Client: Which part of the target does this minibinder cover?

Consultant: A largely nonpolar surface, made mostly of loops rich in proline and glycine, on a DUF4440 domain-containing protein from Pseudomonadota. All the structures and binding changes we discuss are a model's predictions, not experimental observations.

Client: The target's sequence is: MASLSPHPLWRMEQQFWLGDAAFHAQHLAPGALMVLPPPVGVLDRAGTLASIRGVPRWETVRFDDQVLADDGTGVVVLAYRAHASRGAPGGAYAALCSSTYVRHQDQWLLALHHQTPLP

The starting binder, 69 residues long, is: MSLYEKVLKIREKVKKLPIGSEAFYEAYKEAVEIIEKNIGAFSEEEREILEEFYRKGKEAVEYHKRLNQ

A model of the two together, with the target as the first chain:
């Protein structure tokens, strides 16, 4: 049974959607990969930071069908359905997503994020 | 504004749209349609400059079409 409070990584996952380049720089693992919808494809850490620099971030995001897998070794996987918006008609977006976090000393860093757009 | 300049403006617009959104795919579709319907209006140099963007646009249009089936 899940606790009464959501796992703290769910809040961090929301911050990756809403947060700016500074947030990403602080919480992306050194070898982080983003697997984004075609034709963008795969971005490494530097490519990810470049892609969001100077670009408006999502204004809202909501997660459905959340699943968390924790194997106890310092790896946590989140899987979910995202619904995001930039607050204007045509700015809505939905995707099936996963994120893999790895424990590094006293913090969690995002190592892998994947988005599969939904119709 | 020339058709070439119009496609370049769409290329810049795509960079600022949410990746994977309907607007993102519609922008690629618009650019691909301009290019394909007016291929003779582009110089060899302009086609070379737009080659990668066009290739990505074709991929985007194909993917989005399959996604909506």

How do they meet?

Consultant: Binder K16 makes a backbone hydrogen bond to target R86. In the binder loop that follows, P18 rests on target W58 and R86, and I19 on target L36, P37 and V40. The binder's second and third helices surround target P38 and P39, and the third reaches target P117 and P119. Each variant is compared with the parent, the best design up to that point.

Client: What about K56L+E59D, in the binder's third helix? K56 touches target P39, and E59 touches target P38 and P39.

Consultant: The pair is predicted to destabilize the complex and is dropped. No reliable binding pose emerges. The shorter side chains may lose their reach to the prolines, but neither edit can be singled out.

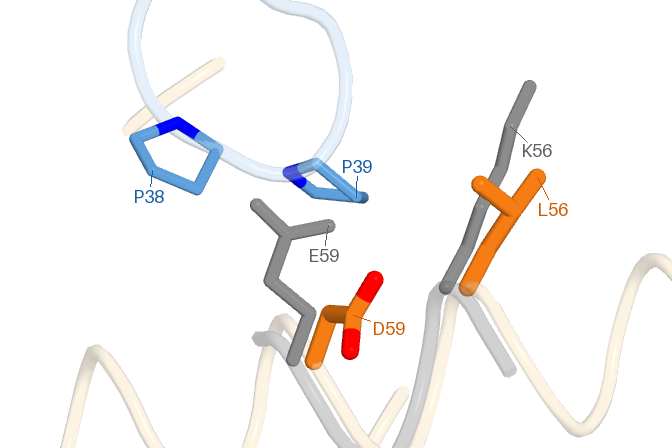
Binder edits K56L+E59D by target P38 and P39, with old side chains gray, new ones orange and target residues blue. Here and below, any dashes link polar atoms that lie close in one sampled model; the text goes by what most predictions agree on, which may be fewer bonds.

Client: And G20W? That binder loop glycine only grazes target P37, Y93 and P117.

Consultant: It performs about like the parent in silico, so glycine stays. The tryptophan lies against target L36, P37, V40, W58 and Y93 and hydrogen-bonds to the P37 backbone. But the binder shifts: its I19 trades target L36 for W58, its Y63 gains target P37, and its P18 and E59 lose target W58 and P39, respectively. Gains and losses plausibly cancel.

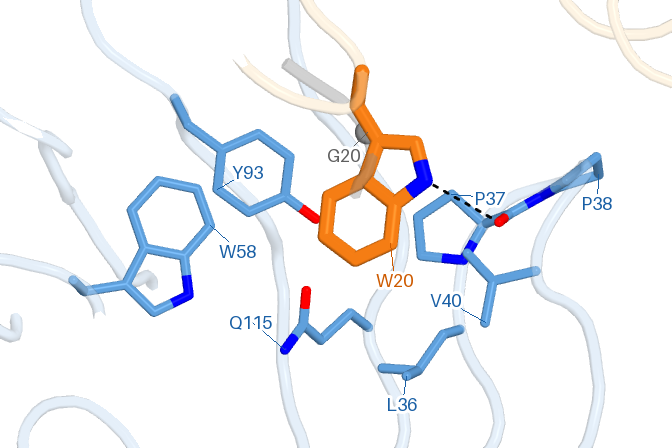
Binder edit G20W among target L36, P37, V40, W58 and Y93.

Client: Binder A60, in the third helix, sits against target P39. What does A60I do?

Consultant: It is computed to be strongly unfavorable and is not kept. The model cannot place this binder confidently. Alanine probably allows a close approach to the proline that a bulkier, branched side chain blocks.

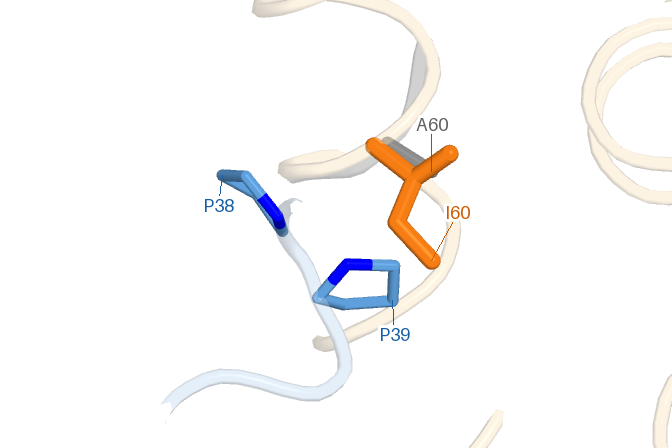
Binder edit A60I, laid onto the parent's pose, beside target P38 and P39.

Client: How about I19F+S21P in the binder loop? I19 contacts target L36, P37 and V40, while S21 brushes target A92 and Y93.

Consultant: This variant is far less likely to bind, by the model, and the parent stands. Its pose is uncertain. Phenylalanine could crowd the isoleucine's site, or proline could restrict the loop's backbone in an unsuitable way.

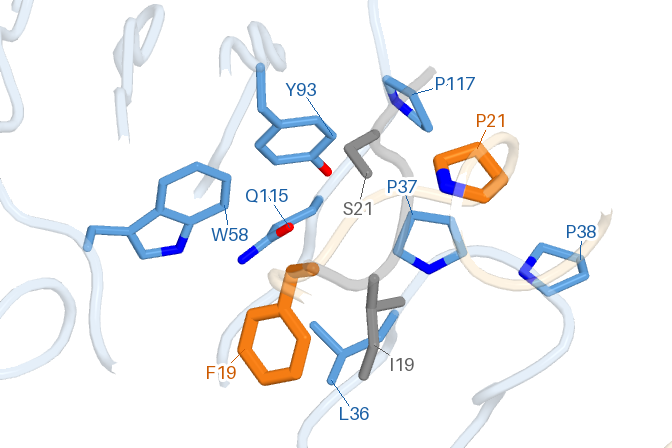
Binder edits I19F+S21P near target L36, P37, W58 and Y93.

Client: And E59L+L67F? In the binder's third helix, E59 lies along target P38 and P39, and L67 meets target P117 and P119.

Consultant: It underperforms badly in silico and is set aside. There is no dependable pose to inspect. Both edits offer nonpolar surface to prolines, so I infer that hydrophobicity alone is insufficient, though either could be responsible.

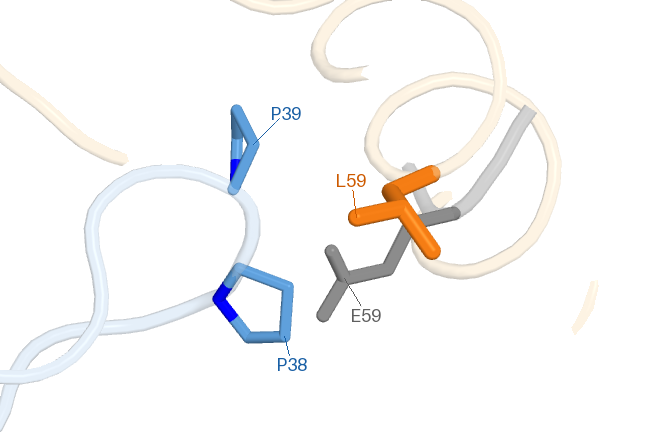
Binder edit E59L with target P38 and P39.

Client: What happens with P18S, where the binder's loop proline rests on target W58 and R86?

Consultant: The edit is computed to be unfavorable, so proline remains. The binder's placement becomes unclear. Proline rings pack well on aromatic faces and stiffen loops, and serine probably gives up both benefits.

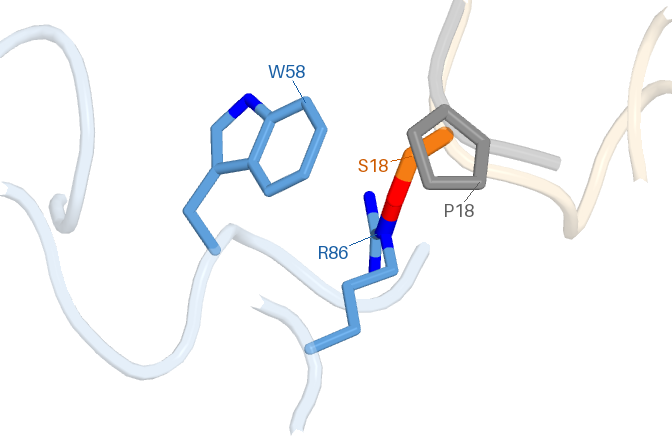
Binder edit P18S beside target W58 and R86.

Client: And S21I+Y28L? Binder S21 skims target A92 and Y93, and Y28, in the binder's second helix, leans on target P39.

Consultant: Together they are predicted to destabilize the complex greatly, and neither is kept. No trustworthy pose results. Losing an aromatic ring against proline may hurt, as may extra bulk in the loop, but the pair cannot separate these.

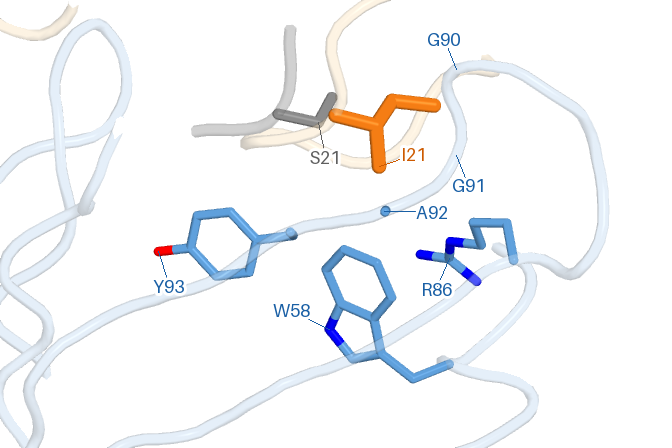
Binder edit S21I near target W58, G90, G91, A92 and Y93.

Client: Binder Y63, in the third helix, touches target P38 and P117. How does Y63F fare?

Consultant: It is predicted to stabilize the complex and becomes the parent. Phenylalanine keeps both proline contacts. Elsewhere, binder E22 and A23 gain backbone-to-backbone hydrogen bonds with target G90, and E22 also packs against it. Removing the hydroxyl may spare the cost of burying a polar group and let the binder settle, although the local contacts do not explain the distant gains.

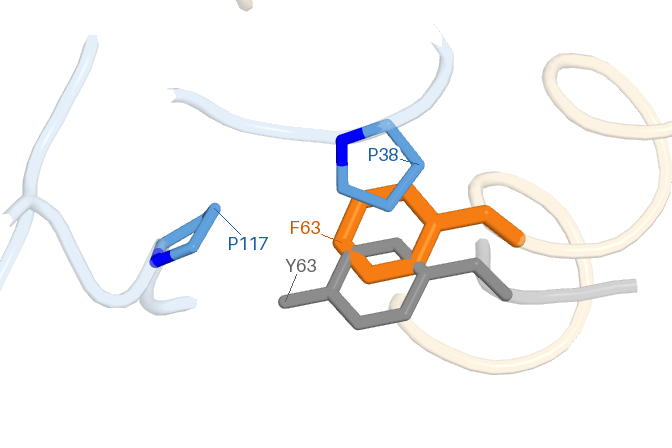
Binder edit Y63F with target P38 and P117.

Client: What about E59Y, replacing the binder glutamate that runs alongside target P38 and P39?

Consultant: By the model, it is much less likely to bind, so glutamate stays. Tyrosine touches the same prolines, so the contacts do not explain the loss. Perhaps this site suits a long, flexible, charged side chain, which would also fit the paired variants carrying aspartate and leucine.

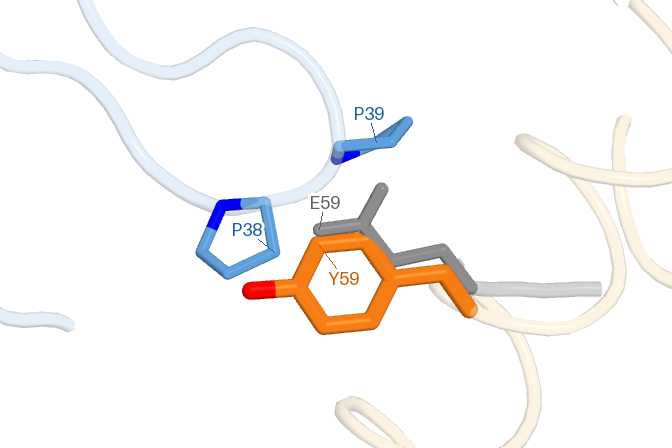
Binder edit E59Y beside target P38 and P39.

Client: And E26M? That residue in the binder's second helix has no consistent contact with the target.

Consultant: The edit is computed to be roughly neutral and is not adopted. Methionine makes no lasting contact either, so its nonpolar surface presumably has nothing to work on.

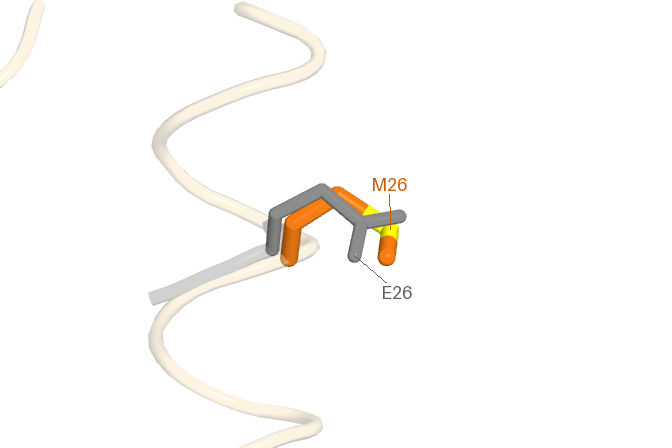
Binder edit E26M, with no target residue near enough to draw.

Client: In this parent, binder L67 meets target P117, L118 and P119. What does L67M do?

Consultant: It underperforms in silico, and leucine is retained. Methionine keeps the target prolines but loses L118. Branched leucine likely fills this patch better than a slimmer, more flexible chain.

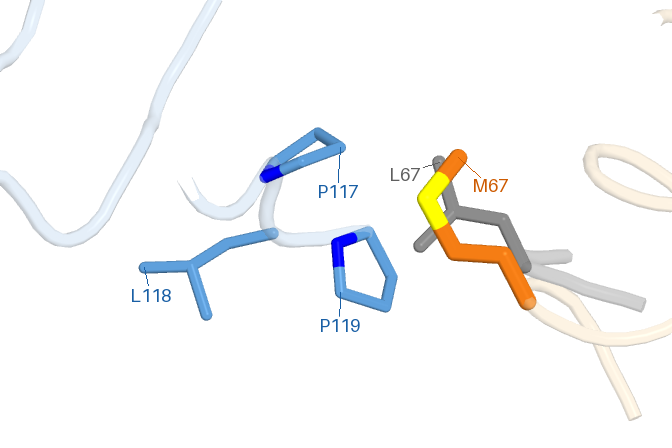
Binder edit L67M with target P117, L118 and P119.

Client: How about S21L+L67F? Binder S21 now lightly touches target W58 and G90, and binder L67 covers target P117 through P119.

Consultant: The combination is computed to be highly unfavorable and is discarded. The model offers no convincing pose. Both variants containing L67F fare very poorly, which casts suspicion on the ring, but each carries another edit, and leucine might crowd the loop here.

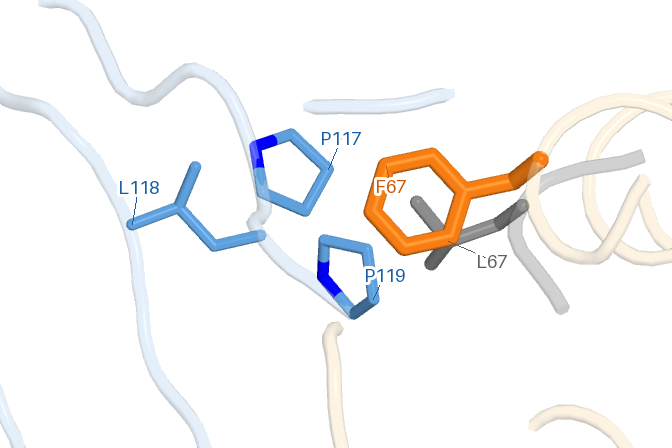
Binder edit L67F near target P117, L118 and P119.

Client: And S21T, at that same loop serine bordering target W58 and G90?

Consultant: It outperforms the parent in silico and is carried forward with Y63F. Threonine packs against target W58 and G91. Binder A23 now also nestles against target G90, while binder I19 loses target L36. The added methyl probably fills a small gap while the hydroxyl is preserved. Proline, isoleucine and leucine lack that hydroxyl and may fit less well, though none appears as a single edit.

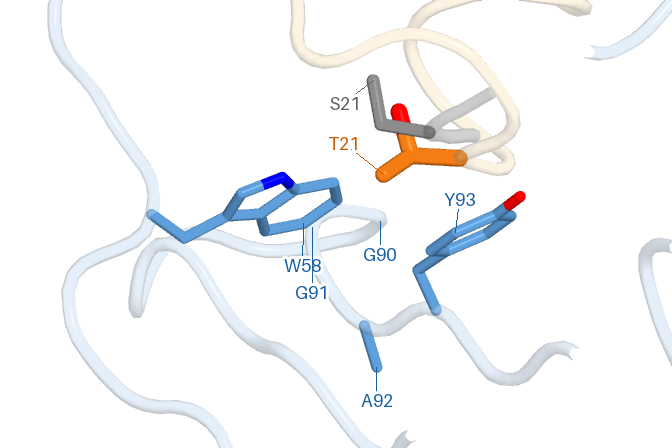
Binder edit S21T among target W58, G90, G91, A92 and Y93.

Client: What about E22D+A23L, at the start of the binder's second helix? Both residues touch target G90 and hydrogen-bond with it, backbone to backbone.

Consultant: This variant is more likely to bind, by the model, and becomes the parent. Both new residues keep the same contacts, which leaves the gain unexplained. Aspartate often suits a helix's beginning, and leucine offers more packing surface, but neither can take the credit alone.

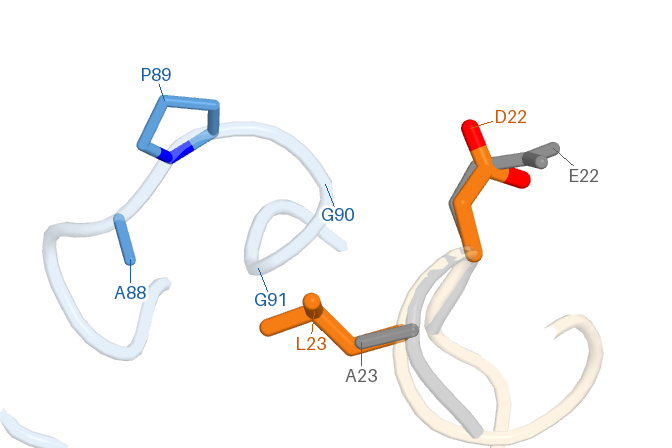
Binder edits E22D+A23L beside target A88, P89, G90 and G91.

Client: And K56M, where the binder lysine lies against target P39?

Consultant: It is predicted to leave the complex about as stable as before, so lysine stays. Methionine touches the same proline, suggesting that a long, unbranched chain matters more than charge. That is compatible with the K56L+E59D result, without proving leucine responsible.

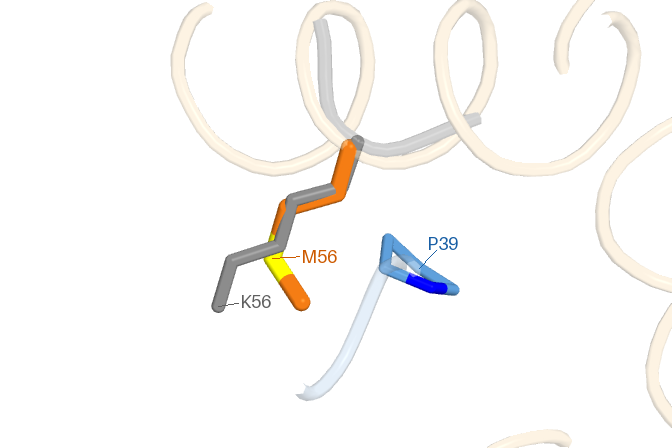
Binder edit K56M next to target P39.

Client: What does I19T+F63W do? Binder I19 contacts target P37 and V40, and binder F63 contacts target P38 and P117.

Consultant: It is predicted to destabilize the complex severely, and the parent is kept. Both new residues retain those partners, so the contacts alone give no explanation. Threonine may be too small and polar for its nonpolar patch, or tryptophan too large between the prolines.

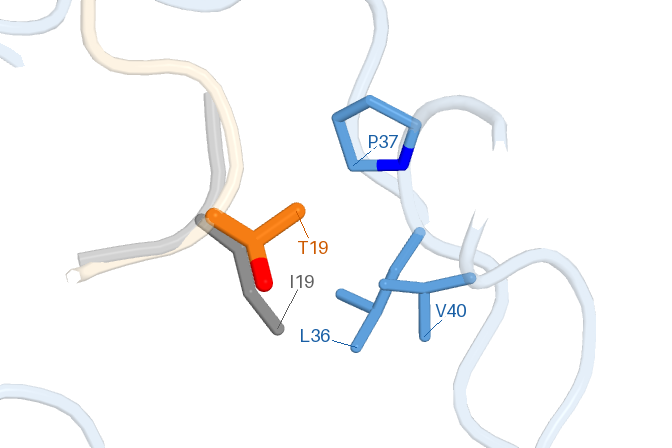
Binder edit I19T near target L36, P37 and V40.

Client: Which design comes out best overall?

Consultant: The one carrying S21T+E22D+A23L+Y63F. It far outperforms the starting binder in silico, and its interface is predicted with confidence.

Its sequence is: MSLYEKVLKIREKVKKLPIGTDLFYEAYKEAVEIIEKNIGAFSEEEREILEEFYRKGKEAVEFHKRLNQ

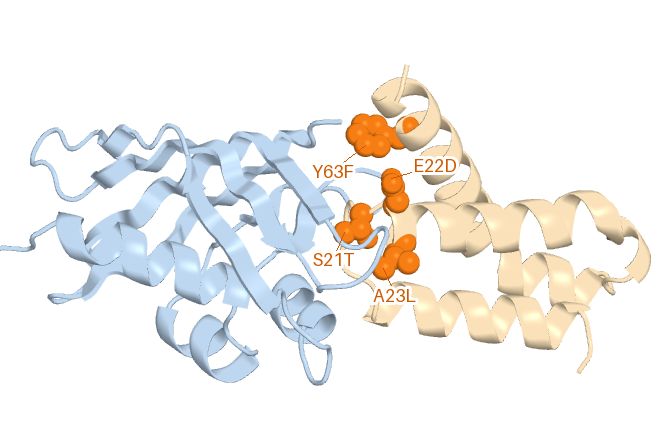
The whole final complex, with the target pale blue, the binder pale orange and the side chains of S21T+E22D+A23L+Y63F as orange spheres.

Client: So what does this target want from a binder?

Consultant: The predictions favor a close fit around its prolines. Target P38 and P39 are enclosed by binder F24, Y28, K56, E59, A60 and F63, with binder Y25 hydrogen-bonding to the P38 backbone. On the binder, the model prefers small alanine at 60 and glutamate at 59, and accepts lysine or methionine at 56. Phenylalanine at 63 bridges target P38 and P117, and leucine at 67 covers target P117 through P119.

In the binder loop, the favored design has proline at 18 and threonine at 21 against target W58, and isoleucine at 19 against target P37 and V40. Backbone hydrogen bonds flank that loop, from binder K16 to target R86 and from binder D22 and L23, favored as a pair, to target G90.

The predictions argue against bulk at binder position 60, tyrosine at 59, serine at 18 and methionine at 67. Larger aromatics at 19, 63 and 67 are suspect, though only from paired edits. Added contacts or hydrophobic surface guarantee nothing here: the predicted gains come from modest edits that preserve the existing fit.